# Side-chain changes in a minibinder against a HicB family antitoxin

The surface covered by this 65-residue minibinder belonged to a bacterial HicB family antitoxin, from a type II toxin-antitoxin system. Its strands presented aromatic and aliphatic side chains interspersed with acidic ones, and its helices added further nonpolar groups among glutamates, lysines and an arginine.

Target sequence: MSSLHLTADLGFKNEKYHVGLSLVEFEEDNVTIIYSPALDLSGYGYTQSEAKQSFWEALHEFFRYTNNKKTLDKVLKELGWDIKGSKKKPKFNPPKDSDLVSINPLYNEIVNNKSYKVSREDVEFAY

Starting binder: DIETAEFYAEELAKFPKGSSIGARLRRASAVRFLSKDELQIVLDILKENGMSDEYIEAVVEAYNQ

At the start, the binder's first helix lay against target Glu57, Glu61, Arg64 and Tyr65. Its second helix spanned target Phe26, Glu28, Tyr44, Leu106 and Glu109, while the following loop and third helix reached target Phe62, Tyr65 and Lys69.

All structures and effects on binding were computed, not measured. Each variant was compared with its parent, the best design up to that point.

## Ser20→Ala + Gln40→Glu

Ser20→Ala + Gln40→Glu was expected to make little difference and was not kept. Binder Ser20 had hydrogen-bonded to target Glu28, which alanine only grazed, and position 40 made no lasting contact in either form. The serine's hydrogen bond therefore seemed dispensable.

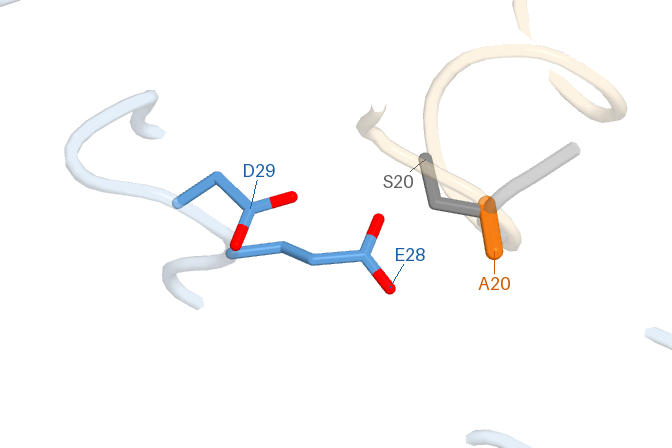
Ser20→Ala beside target Glu28 and Asp29, with the old side chain gray, the new one orange and target residues blue. Throughout, dashed lines are the polar contacts of just the one model drawn; the text counts only contacts that most of the models share.

## Leu12→Arg + Phe15→Leu

Leu12→Arg + Phe15→Leu was expected to hurt, and the parent stayed. Binder Phe15 had rested on target Tyr44 and Tyr46, whereas Leu12 had no stable partner on the target. The variant could not be placed reliably, so its contacts offered no explanation and neither change could be singled out.

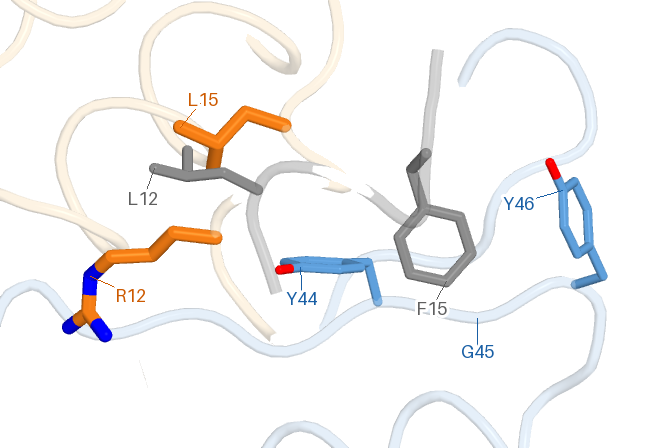
Leu12→Arg + Phe15→Leu, laid onto the parent's pose, near target Tyr44, Gly45 and Tyr46.

## Ser20→His + Gly22→Arg + Leu25→Trp

With Ser20→His + Gly22→Arg + Leu25→Trp, predicted binding stayed about level, and the parent was retained. Binder positions 20 to 22 lost their hydrogen bonds to target Glu28. The tryptophan, however, bonded to target Glu28 and Ser42 and lay against Phe26, Ile33, Leu106 and Ile110. Gains and losses may have cancelled.

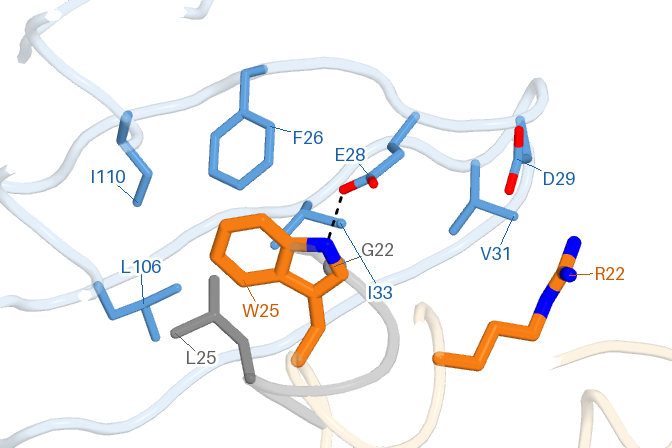
Gly22→Arg + Leu25→Trp among target Phe26, Glu28, Asp29, Val31, Ile33, Leu106 and Ile110.

## Asp1→Ser + Leu25→Phe + Phe33→Tyr

The combination Asp1→Ser + Leu25→Phe + Phe33→Tyr was expected to hurt and was dropped. In the parent, Asp1 formed a salt bridge with target Arg64, Leu25 touched target Phe26, Tyr35 and Leu106, and Phe33 nestled among target Phe62, Val75 and Leu79. The variant's position on the target was uncertain, leaving the cause unresolved.

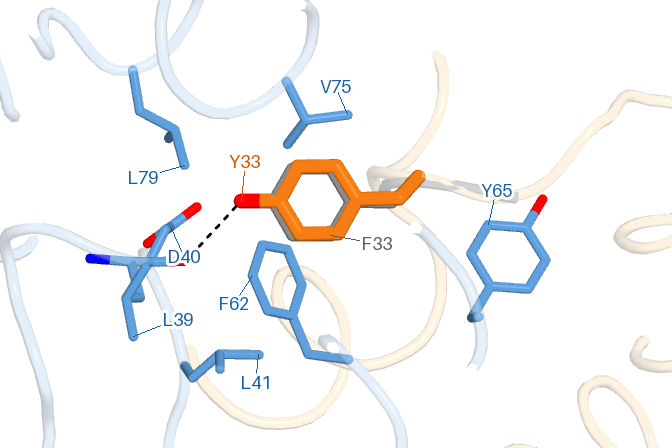
Phe33→Tyr with target Leu41, Phe62, Tyr65, Val75 and Leu79.

## Ile21→Asn + Leu25→Tyr

Ile21→Asn + Leu25→Tyr was expected neither to help nor to hurt, and was set aside. Asparagine gave up the isoleucine's contacts with target Glu28, Glu109, Ile110 and Lys114, and tyrosine retained only target Leu106. The contacts did not explain why these losses cost so little.

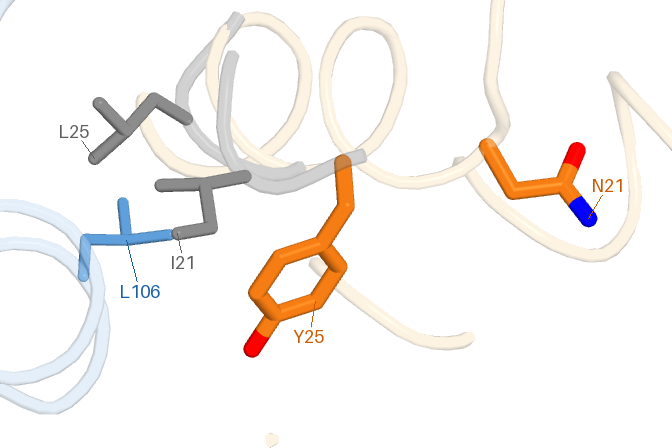
Ile21→Asn + Leu25→Tyr near target Leu106, with the parent laid onto the variant's pose.

## Glu11→Gln

No appreciable effect was expected from Glu11→Gln, so the glutamate remained. Binder Glu11 had hydrogen-bonded to target Tyr44 while sitting near the like charge of target Glu57. Glutamine merely brushed target Ser54, and any relief from repulsion may have been offset by the lost bonding.

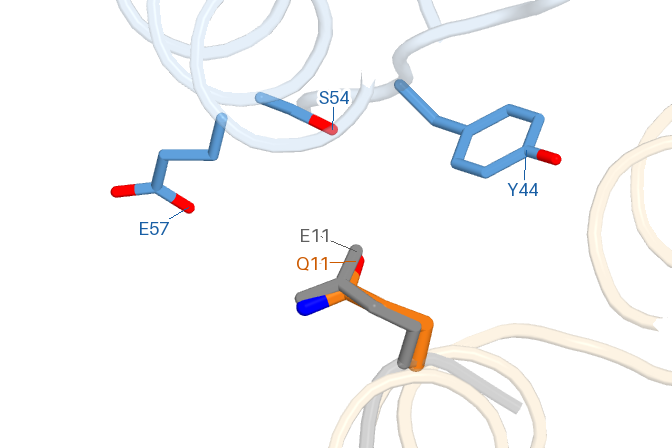
Glu11→Gln beside target Tyr44, Ser54 and Glu57.

## Ser35→Glu

Ser35→Glu was expected to help and was carried forward. In the loop before the binder's third helix, serine had scarcely reached target Tyr65. Glutamate made a backbone hydrogen bond to that tyrosine and lay against target Lys69. A longer, negatively charged side chain plausibly suited this lysine-bearing edge of the site.

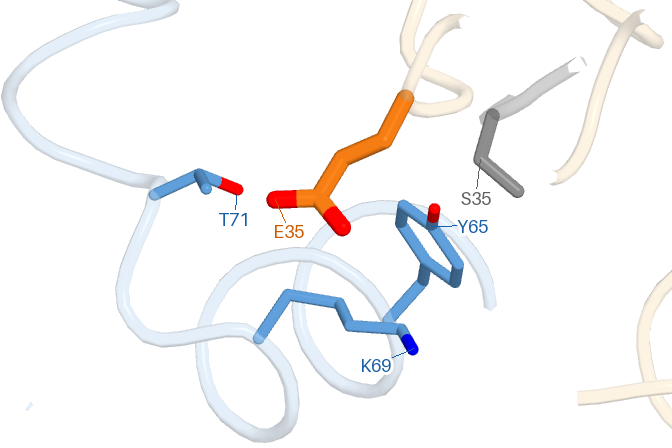
Ser35→Glu with target Tyr65, Lys69 and Thr71.

## Gly22→Ala

Gly22→Ala, in the second helix, was expected to help and became part of the parent. Alanine preserved the backbone hydrogen bond to target Glu28 and added packing against target Glu28 and Ile33. Its methyl group probably filled a small gap, and may also have steadied the helix. Elsewhere, binder Glu35 gained a salt bridge to target Lys74, although binder Ile21 lost its bond to target Glu28.

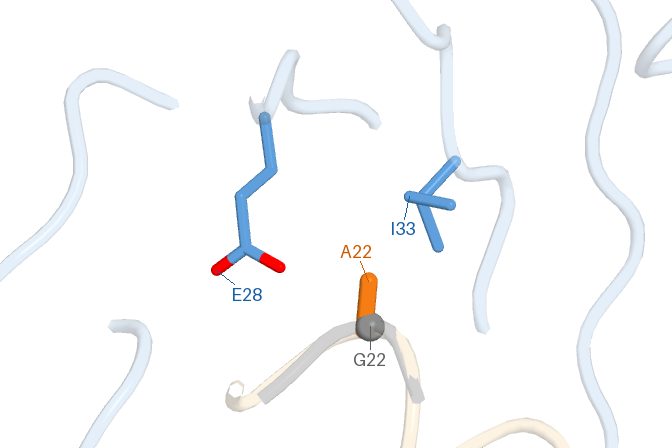
Gly22→Ala next to target Glu28 and Ile33.

## Glu38→Asp

Glu38→Asp left predicted binding much as it was and was not adopted here. From the binder's third helix, either acid hydrogen-bonded to target Tyr65, leaned against it and paired with target Lys69. The extra methylene of glutamate appeared unnecessary for reaching these partners.

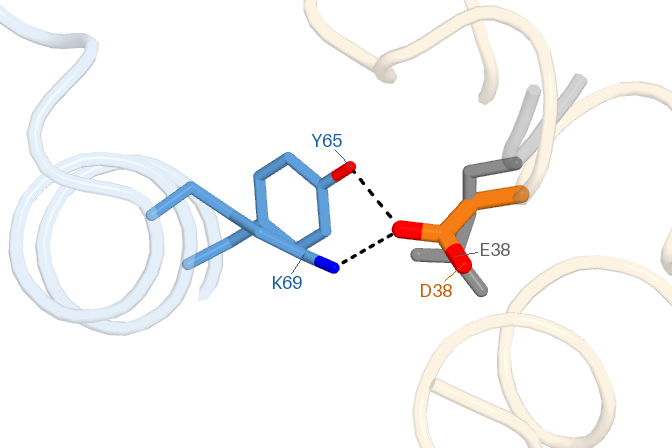
Glu38→Asp facing target Tyr65 and Lys69.

## Glu11→Lys + Arg26→Val + Glu38→Asp

Together, Glu11→Lys + Arg26→Val + Glu38→Asp were expected to help, and all three were kept. Binder Glu11 had no persistent contact in this parent, whereas lysine hydrogen-bonded to target Ser54, to the backbone of Ser42 and, through its own backbone, to Tyr44. Valine took over the arginine's packing against target Tyr44, and binder Asp38 preserved the glutamate's contacts.

Lysine, a long hydrogen-bond donor replacing an acid once close to target Glu57, was a plausible contributor, but its effect was not isolated.

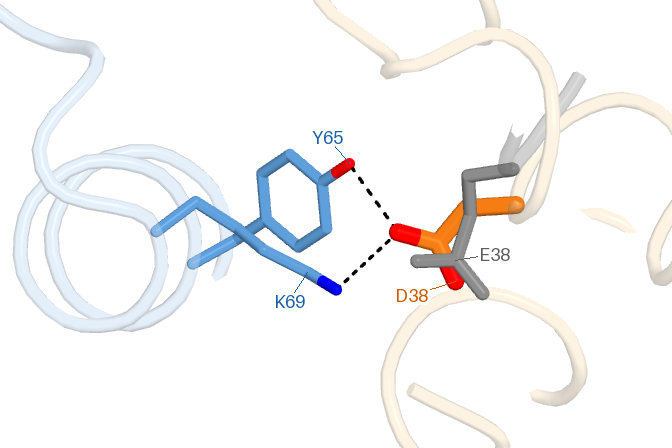
Glu38→Asp, one of the three changes, with target Tyr65 and Lys69.

## Phe15→Ser + Ala28→Phe + Phe33→Ile

Phe15→Ser + Ala28→Phe + Phe33→Ile was expected to be roughly neutral and went no further. Serine held on to target Tyr44 but lost target Ile33, while the new isoleucine kept target Phe62 and Tyr65 but lost Leu41 and Val75. Fresh packing, by binder Phe28 against target Leu106 and binder Pro16 against target Val31 and Tyr44, may have compensated.

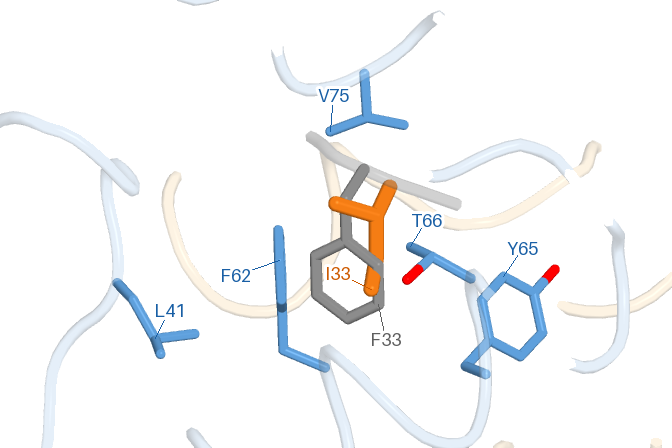
Phe33→Ile among target Leu41, Phe62, Tyr65, Thr66 and Val75.

## Ser20→Gly

For Ser20→Gly, little change in binding was predicted, and the parent stood. The serine's hydrogen bond to target Glu28 disappeared, but the backbone of binder Ile21 bonded to that residue instead. As with alanine, the hydroxyl seemed optional.

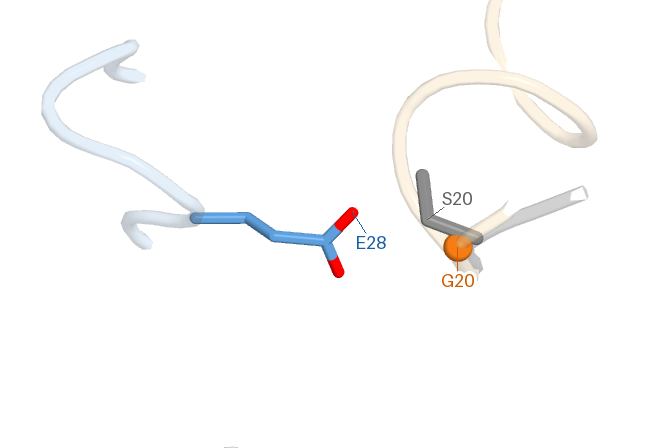
Ser20→Gly beside target Glu28.

## Thr4→Ser + Gly18→Phe

Thr4→Ser + Gly18→Phe was expected to help, and this variant became the parent. Serine maintained the threonine's hydrogen bonds to target Glu61 and Arg64, and binder position 18 had no regular contact before or after. Neighboring binder Lys17 gained packing against target Asp29, perhaps through an adjustment of the loop, but the contacts gave no clear reason for the benefit.

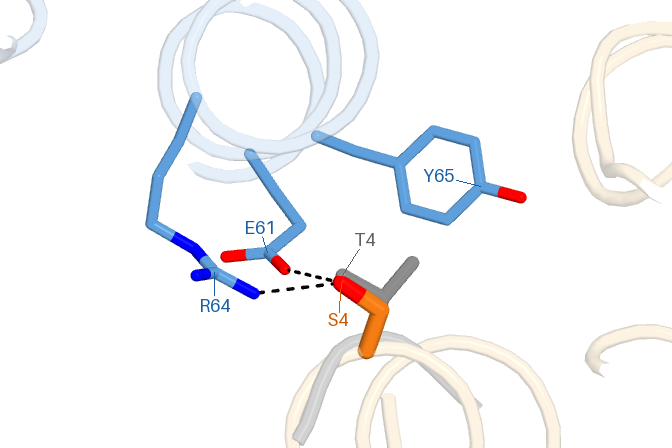
Thr4→Ser with target Glu61, Arg64 and Tyr65.

## Phe33→Tyr

On its own, Phe33→Tyr was expected to hurt, so phenylalanine stayed. Both rings touched target Leu41, Phe62, Tyr65 and Val75, although the variant lost the salt bridge from binder Glu35 to target Lys74. Burying a hydroxyl without a bonding partner is costly, and that may have been the penalty in this largely nonpolar pocket. The earlier variant containing Tyr33 had also fared worse.

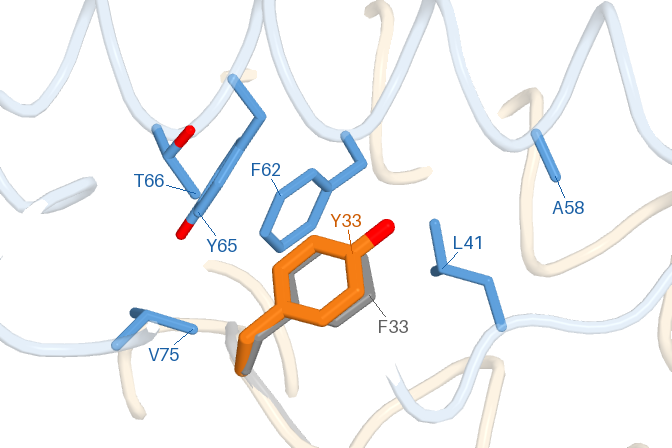
Phe33→Tyr among target Leu41, Ala58, Phe62, Tyr65, Thr66 and Val75.

## Leu25→Ile

Leu25→Ile was expected to bind about as well as the parent and was not taken up here. Isoleucine kept the packing against target Phe26, Tyr35 and Ile110 and added Leu106. This hydrophobic patch seemed indifferent to where the side chain branched.

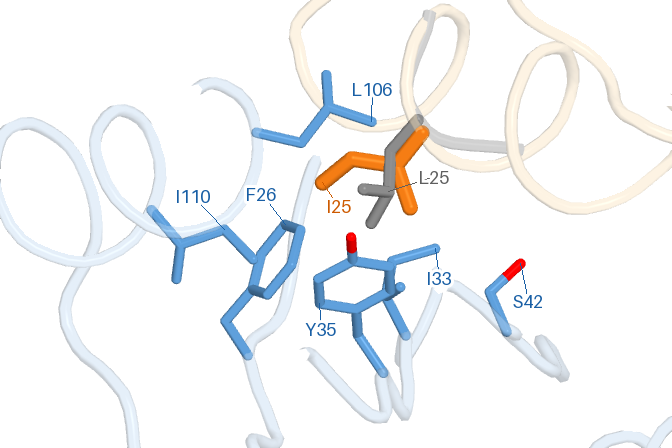
Leu25→Ile against target Phe26, Tyr35, Leu106 and Ile110.

## Phe15→Ala + Ser19→Lys

The pair Phe15→Ala + Ser19→Lys was expected to hurt and was discarded. Alanine still touched target Tyr44 and bonded to it through the backbone, and binder position 19 remained without a steady partner. Between them, however, binder Lys17 lost its packing and salt bridge with target Asp29. A disturbed loop was one possible cause; loss of the ring alone was less convincing, since a variant with Ser15 had been tolerated.

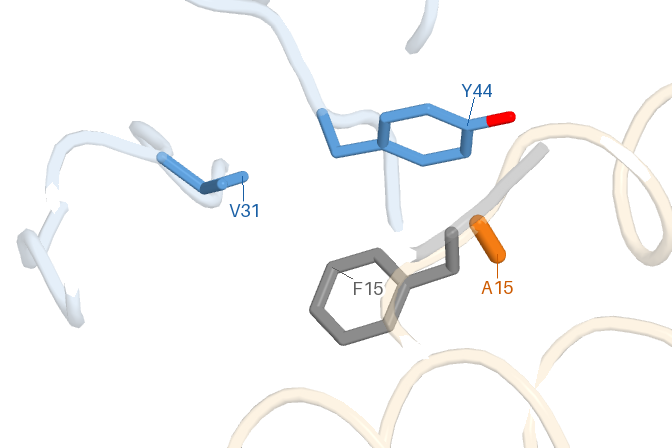
Phe15→Ala near target Val31 and Tyr44.

## Leu25→Asp

Leu25→Asp was expected to hurt severely and was rejected. Leucine's contacts with target Phe26, Tyr35 and Ile110 vanished, and aspartate lay against target Leu106, near the like charge of Glu109. The binder shifted, losing the bonds from its Phe15 to target Tyr44 and from its Lys17 to target Asp29. Stripping water from a carboxylate in a hydrophobic patch, beside another acid, probably made the original fit too costly.

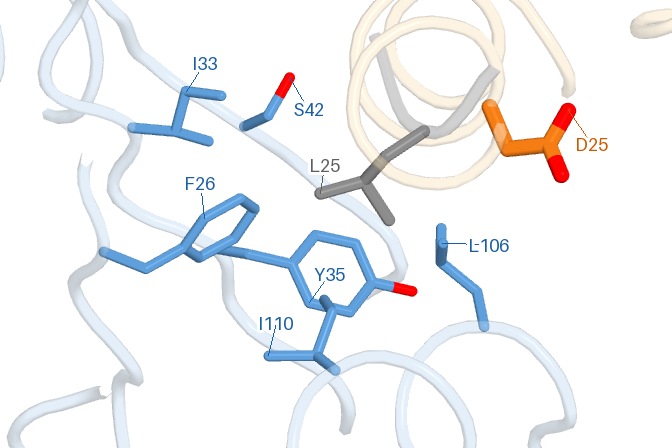
Leu25→Asp with target Phe26, Ile33, Tyr35, Ser42, Leu106 and Ile110.

## Glu3→Gln + Ser19→Lys + Ile21→Leu + Leu25→Ile

Glu3→Gln + Ser19→Lys + Ile21→Leu + Leu25→Ile was expected to help, and all four changes were kept. Binder Glu3 had sat near the like charge of target Glu61; neutral glutamine hydrogen-bonded to it and touched target Arg64. Binder Leu21 traded target Asn113 for Ile110, binder Ile25 added target Leu106, and Lys19 found no lasting partner. Relieved repulsion and fuller packing could both have contributed, although Leu25→Ile alone had been neutral.

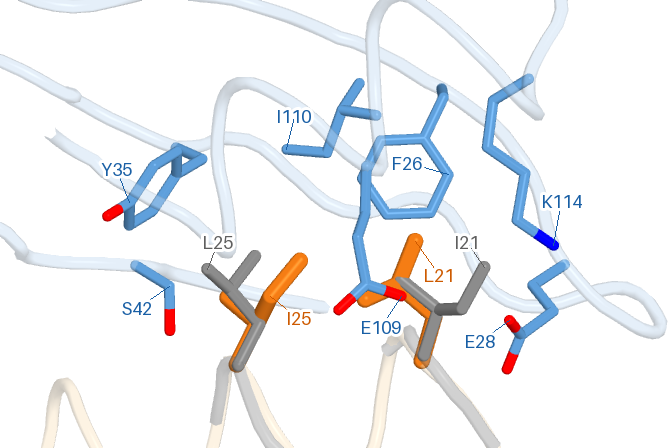
Ile21→Leu + Leu25→Ile among target Phe26, Tyr35, Glu109, Ile110 and Lys114.

## The final design

That last variant was the best overall, with predicted binding far better than the starting design's. It carried Glu3→Gln + Thr4→Ser + Glu11→Lys + Gly18→Phe + Ser19→Lys + Ile21→Leu + Gly22→Ala + Leu25→Ile + Arg26→Val + Ser35→Glu + Glu38→Asp.

Final binder: DIQSAEFYAEKLAKFPKFKSLAARIVRASAVRFLEKDDLQIVLDILKENGMSDEYIEAVVEAYNQ

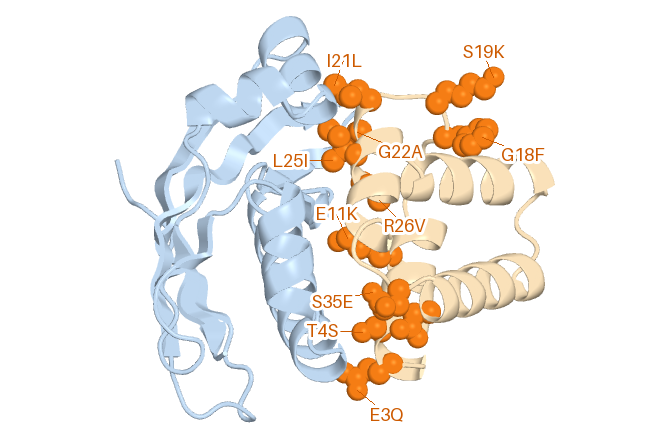
The final complex, with the target pale blue, the binder pale orange and side chains that differ from the start as orange spheres.

## What this target wanted from a binder

The predictions favored nonpolar side chains at two anchors. At binder position 25, leucine or isoleucine covered the patch around target Phe26, Tyr35 and Ile110, and tryptophan or tyrosine was tolerated in combinations. At position 33, phenylalanine suited the pocket around target Phe62 and Val75, with isoleucine accepted in one combination. Two gains were traceable to single changes: a small alanine at 22, against target Glu28 and Ile33, and a glutamate at 35, near target Lys69 and Lys74.

The favored combinations also placed neutral hydrogen-bonding groups at binder positions 3 and 4, facing target Glu61, lysine at 11, reaching target Ser42 and Ser54, and an aliphatic residue at 21. Either acid served at 38, while the hydroxyl at 20 mattered little.

The predictions argued most strongly against aspartate at 25, and plainly against tyrosine at 33. They also suggested care with the binder loop holding Phe15 and Lys17 against target Tyr44 and Asp29, although that evidence came only from combined changes.